The starting design was a 117-residue nanobody directed at the bacterial ATP-dependent Clp protease adapter protein ClpS. Its CDR3 loop lay against a target loop and the adjoining helices, while CDR1 and CDR2 rested on the helical surface. The structures and outcomes here were computed rather than measured, so every effect on binding is a prediction.

Target: MNRSPGRGSIERAGGGAAGAVRRAASPGGGDRPPPSDPGRERDRGVATRERSKSARPPRFKVILYNDDYTPMEFVVHVLEKVFGKSPSAATQIMLQIHKTGSGVAGVYVLEVAETKSATVLRMAEERGYPLRSGVEKE

Starting design: QLQLVESGGGLVQAGGSMRLSCAASGSILLDRIGWHRQAPGKQRELVAAILLDDTDYDDSVKGRFTISRDNTKNTVYLQMNSLKVEDTAVYYCARSLAISERGPPYWGQGTQVTVSS

In silico complex, binder last:
Amino acid sequence: MNRSPGRGSIERAGGGAAGAVRRAASPGGGDRPPPSDPGRERDRGVATRERSKSARPPRFKVILYNDDYTPMEFVVHVLEKVFGKSPSAATQIMLQIHKTGSGVAGVYVLEVAETKSATVLRMAEERGYPLRSGVEKE
Amino acid sequence: QLQLVESGGGLVQAGGSMRLSCAASGSILLDRIGWHRQAPGKQRELVAAILLDDTDYDDSVKGRFTISRDNTKNTVYLQMNSLKVEDTAVYYCARSLAISERGPPYWGQGTQVTVSS
Repeated sequence: MNRSPGRGSIERAGGGAAGAVRRAASPGGGDRPPPSDPGRERDRGVATRERSKSARPPRFKVILYNDDYTPMEFVVHVLEKVFGKSPSAATQIMLQIHKTGSGVAGVYVLEVAETKSATVLRMAEERGYPLRSGVEKE
Repeated sequence: QLQLVESGGGLVQAGGSMRLSCAASGSILLDRIGWHRQAPGKQRELVAAILLDDTDYDDSVKGRFTISRDNTKNTVYLQMNSLKVEDTAVYYCARSLAISERGPPYWGQGTQVTVSS
């Protein structure tokens, strides 16, 4: 096998650790909290949950598209290195792109999806390939 | 640049068998490798193709031809059984590496197969 694994450092960019986003959704927005016990003014930010809004931010698909010049091997490499796919999962997504024209590489909050899409385009440009990536709301 | 070399063609009587080989100068594991043929006066047409474990055959050869791959030799084979005079053609090996099926293939030089009655 002559695949050339990438040397990118994308995983750091994609390592959406414990989601700073979740923190943004938790704190300040709530006039009131979690809802168990309001009686402690300490919790004046508890709005008892208004379910109102689940704190989860919307998620976005990163999509890869086929083209007539990017090698299948490079697509597998990108799926492994940028999106953390196992070899078998990367191969299956590559086959979907090959057969249907596009495939979902992963689903993330917007900032992460945009960063991964940009990384794909940069890696492709470094090799002279026209591989395209898009971001769509889930 | 990966090169493809076909071999194994020649003259065979109808009803006979023959195996074609397409040897690649490097790995073809993630490449779509196809056999095409061009009979005199006709356009080149796909006969069989292989990508990973997926194989595809033209209806005119199903059940008679088998495409296979040996990854340790970077070689793709076309086993042709129950040959008919209409199988006479130049057979070309083609390598398609692009993520789209529309990508241009790389062709070998071709090998002549002649089936006599």

Numbering runs sequentially along each chain, not by an antibody scheme. Binder I99 sat at the center of the interface, with its CDR3 neighbors along target D67 to M72. Binder L30, L51 and L52 leaned on the helices, and binder D54 formed a salt bridge with target K99.

## Trial 1: D31N and L97D

Binder D31 grazed target M72, while binder L97 lay against target P71 and shared a backbone hydrogen bond with M72. Predicted binding for the double variant seemed far weaker than for the starting design. No reliable pose emerged, and the trial could not separate the edits.

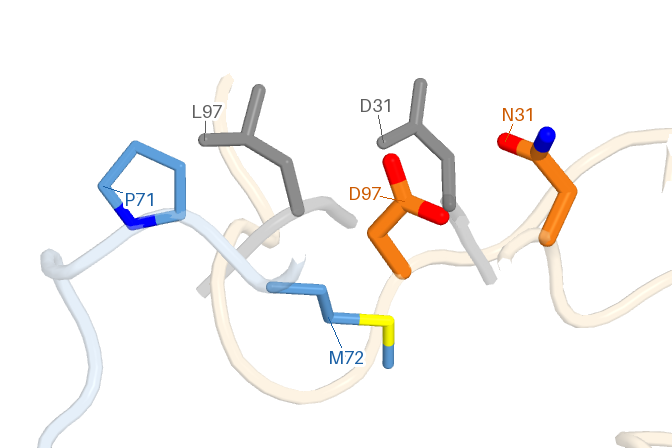
D31N and L97D beside target P71 and M72, with old side chains gray, new ones orange and target residues blue. Here and below, any dashes link polar atoms that lie close in one sampled model; the text goes by what most predictions agree on, which may be fewer bonds.

## Trial 2: L29I and L30F

In CDR1, L29 had no lasting target contact, whereas L30 rested on target E73 and V76. The pair was notable for sharply impairing predicted binding. The variant could not be placed with confidence, possibly because phenylalanine was too bulky for the site.

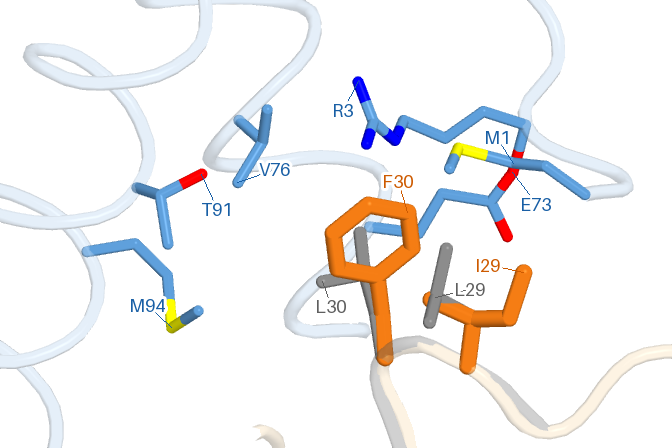
L29I and L30F near target E73, V76, T91 and M94.

## Trial 3: I99T and S100L

Binder I99 nestled among target residues including M72, V75, M94 and I97, and binder S100 hydrogen-bonded to target D67 and D68. With both edits applied, binding was expected to be greatly reduced. No dependable pose remained. Threonine offers less nonpolar surface and leucine lacks serine's hydroxyl, so either may have mattered.

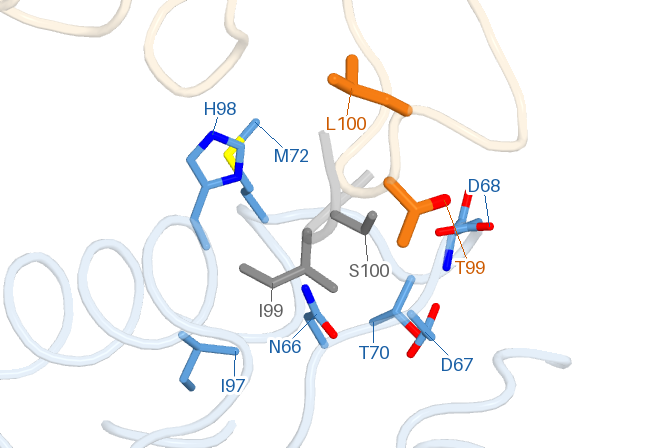
I99T and S100L among target D67, D68, M72 and I97.

## Trial 4: D31N

This edit replaced the CDR1 aspartate that brushed target M72. With D31N, the binder was predicted to rank far above the running best, and the edit was carried forward. N31 touched M72 just as lightly, so contacts did not explain the gain. Removing a negative charge near an acidic target surface may have helped. The result also pointed to L97D as the likely liability in trial 1.

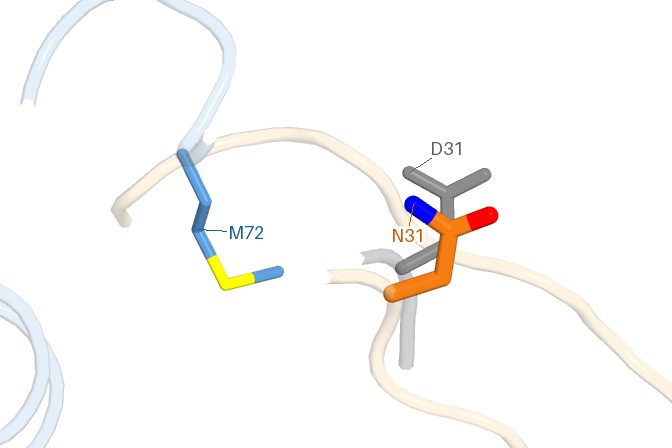
D31N beside target M72.

## Trial 5: I99R and E101Q

Besides its nonpolar contacts, binder I99 made backbone hydrogen bonds with target T70 and H98, and binder E101 leaned on that histidine. In the prediction, this mutant looked like a large step backward. It had no convincing pose, plausibly because a long, charged arginine suited the nonpolar site poorly, although E101Q was not tested alone.

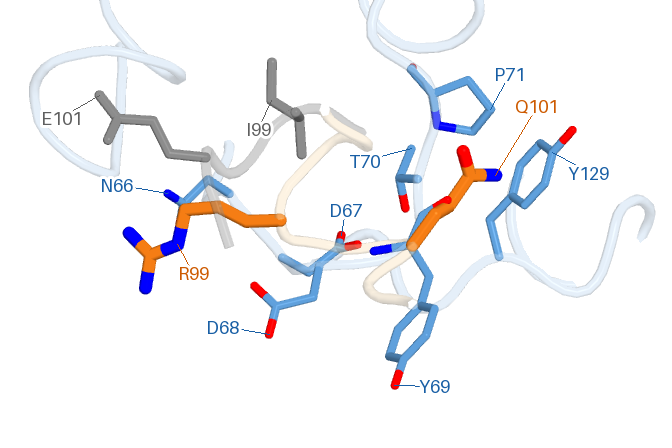
I99R and E101Q near target N66 to P71 and Y129.

## Trial 6: N31Q

Binder N31 made only glancing contact with target M72. The N31Q variant roughly kept its predicted affinity, and N31 stayed in the running best. Glutamine likewise skimmed M72, suggesting that neutrality mattered more here than length.

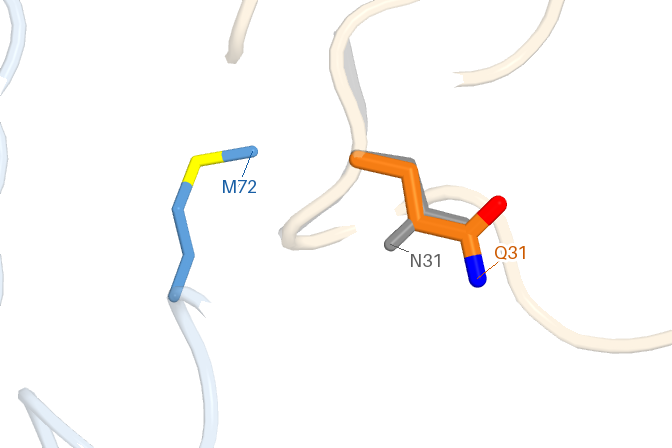
N31Q beside target M72.

## Trial 7: A98G and R102D

In CDR3, A98 lay against target D68 and Y69, and R102 formed a salt bridge with that aspartate. Computed binding strength seemed far lower than for the running best. The pose became uncertain. Glycine may have loosened the loop, and the new aspartate may have repelled target D68.

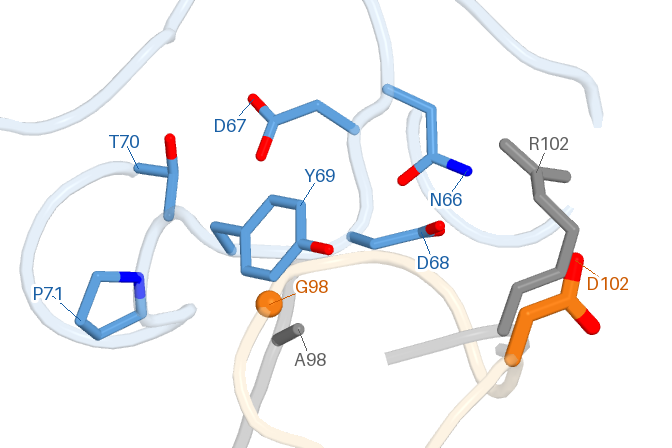
A98G and R102D along target N66 to P71.

## Trial 8: L52V and G103K

L52 in CDR2 touched target L95, while G103 in CDR3 just reached target D68. Together the edits severely impaired modelled binding. No trustworthy placement was found. Valine may have fallen short of the helix, or the loop may have needed glycine's flexibility.

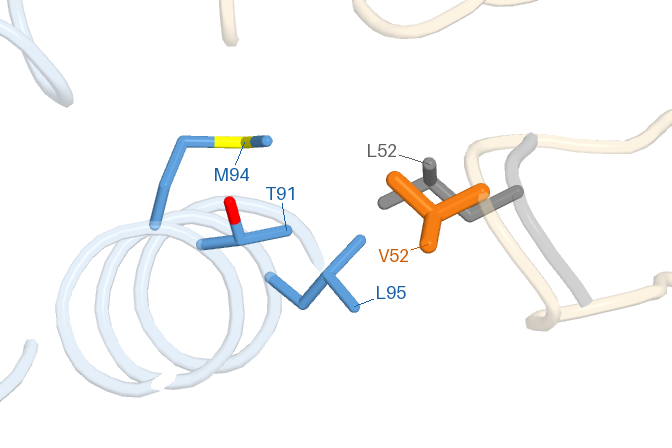
L52V near target T91, M94 and L95.

## Trial 9: E101S and G103R

Binder E101 rested on target H98, and binder G103 skirted target D68. With these edits applied, predicted binding was much reduced. The variant lacked a reliable pose. As in trial 8, a long, positive side chain at binder position 103 may have disturbed the loop, but a second edit clouded both results.

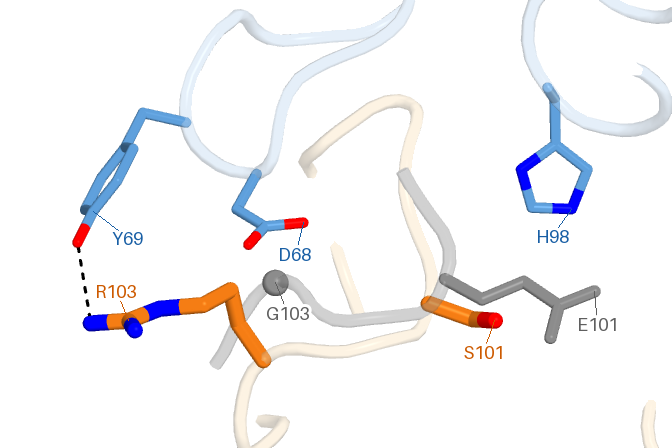
E101S and G103R near target D68, Y69 and H98.

## Trial 10: E101P and P105L

Both edits lay in CDR3, where E101 touched target H98 and P105 had no consistent target partner. With the pair, the binder was predicted to rank above the running best, and both edits were carried forward. P101 still met target H98, while L105 made no stable contact. Proline may have stiffened the loop, or shedding another negative charge may have helped, but neither edit could be credited alone.

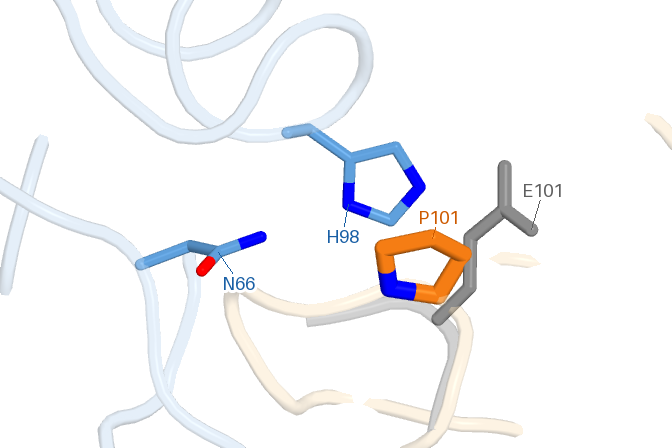
E101P near target N66 and H98.

## Trial 11: L97S

In the running best, binder L97 held target M72 through a hydrogen bond between their backbones. The L97S mutant looked like a wash in the prediction, and leucine was retained. Serine preserved that bond, though binder A98 lost contact with target Y69. The backbone apparently did the work here, so the suspected trouble with L97D more likely came from introducing aspartate than from losing leucine.

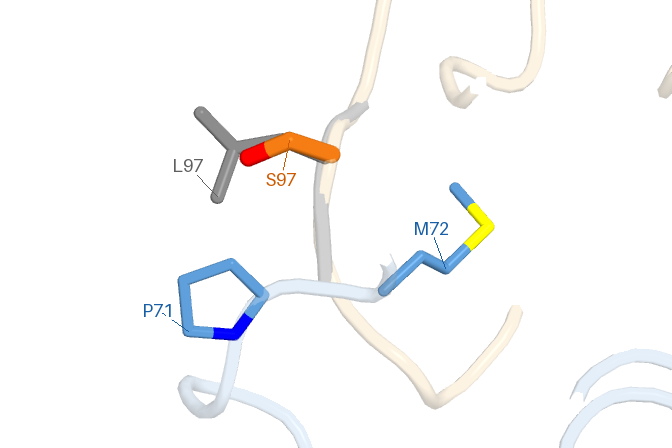
L97S beside target P71 and M72.

## Trial 12: A98N and P101L

Binder A98 sat against target D68 and Y69, and binder P101 against target H98. The double variant lost much of its predicted affinity. Both new residues kept those partners, and N98 added a hydrogen bond to the backbone of target D68. However, binder S100 parted from target N66, and binder P104 from target Y69. Larger side chains or the loss of proline may have shifted the loop, outweighing the added bond.

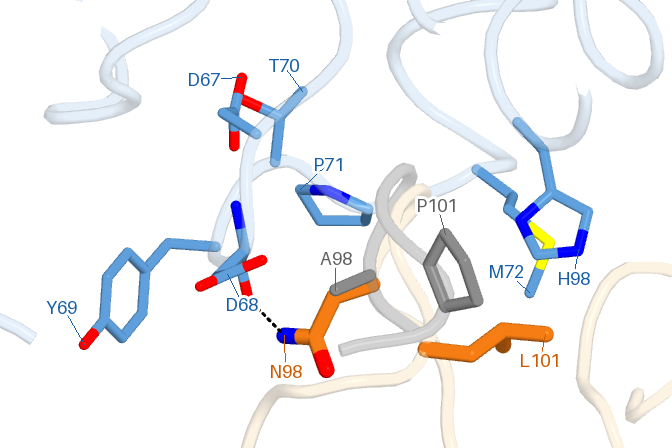
A98N and P101L near target D68, Y69 and H98.

## Trial 13: A98G and I99P

Binder A98 touched target D68 and Y69, while binder I99 engaged the central site through both side chain and backbone. Predicted binding strength seemed far below that of the running best. No credible pose was obtained. Proline has no backbone hydrogen to donate and may have broken the pairing with target T70, although glycine could also have contributed.

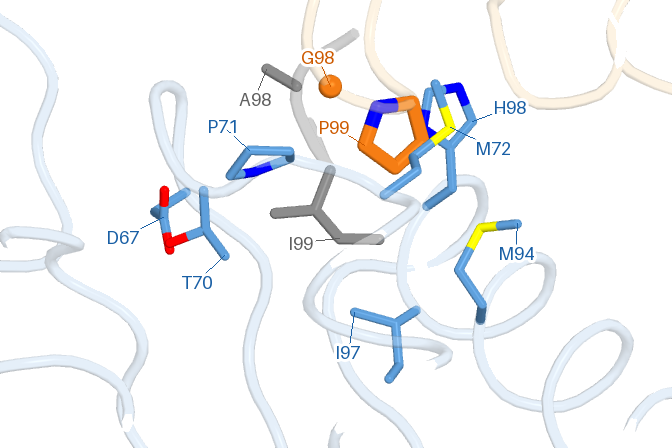
A98G and I99P among target T70, M72, M94 and H98.

## Trial 14: L30D

Binder L30 covered E73 and V76 on a target helix. The edit was instructive because it impaired predicted binding. Aspartate only grazed target M72, E73, V76 and M94, and new contacts of binder L52 with target T91 and binder D54 with target K99 did not compensate. Lost nonpolar packing and repulsion from target E73 were plausible causes.

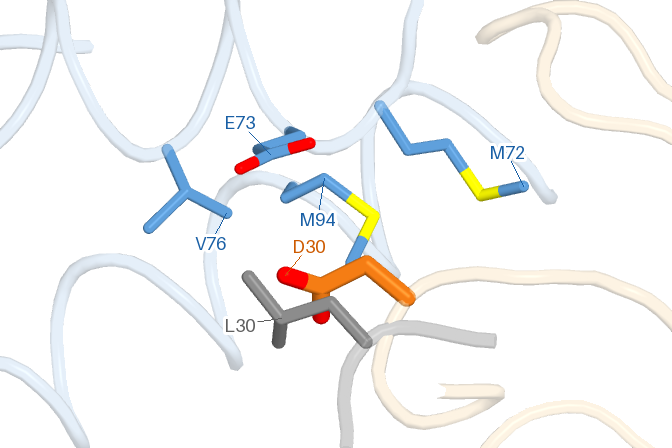
L30D near target M72, E73, V76 and M94.

## Trial 15: L51F and G103R

L51 in CDR2 fitted against target M72, L95 and H98, and binder G103 lightly met target D68. With both edits applied, expected binding fell steeply. The variant had no dependable pose. The ring may have crowded the helices, but G103R had also appeared in the unfavorable trial 9, so the cause remained open.

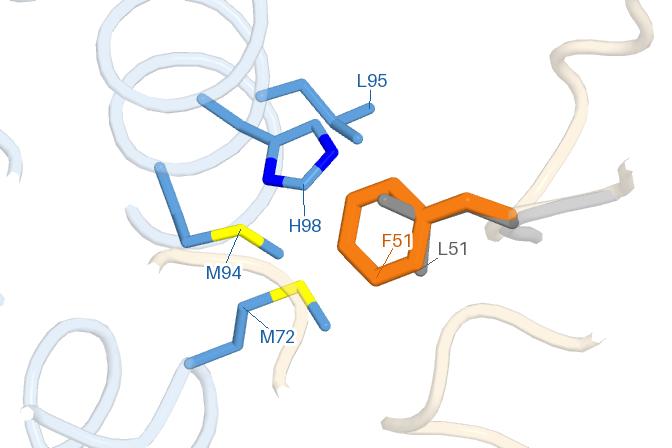
L51F among target M72, M94, L95 and H98.

## The final design

The best design overall carried D31N, E101P and P105L, and was predicted to bind far better than the start.

Final design: QLQLVESGGGLVQAGGSMRLSCAASGSILLNRIGWHRQAPGKQRELVAAILLDDTDYDDSVKGRFTISRDNTKNTVYLQMNSLKVEDTAVYYCARSLAISPRGPLYWGQGTQVTVSS

Its confidently modelled interface kept the core around binder I99. Binder P104 lay against target Y69, and framework R44 made a backbone hydrogen bond with target R3. The original salt bridge between binder R102 and target D68 was no longer evident.

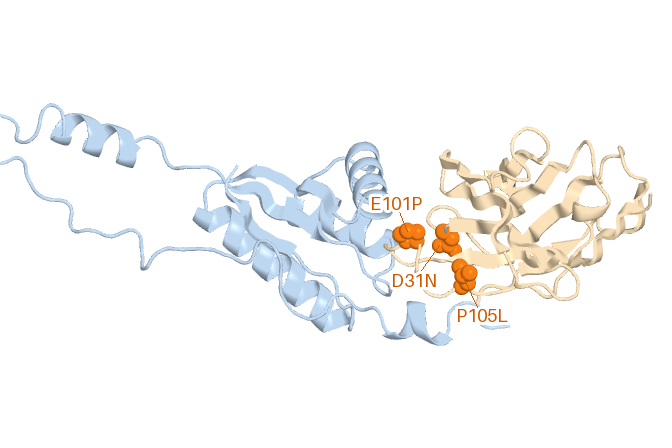
The final complex, with the target pale blue, the binder pale orange and side chains that differ from the start as orange spheres.

## What ClpS wanted from a binder

The predictions favored a nonpolar anchor at binder position 99, with a backbone able to bond to target T70 and H98. Around this isoleucine, they favored keeping small A98, hydroxyl-bearing S100 and G103, with proline at 101, although all this evidence came from paired edits. Binder leucines 30, 51 and 52 covered the helices, and binder D54 paired with target K99. Binder position 31 did best with a neutral amide, while 97 accepted leucine or serine.

The predictions argued against aspartate at binder positions 30 and 31, and probably 97. Less certainly, they disfavored aspartate at 102, phenylalanine at 30 or 51, long positive side chains at 103, and polar, charged or proline replacements for the anchor.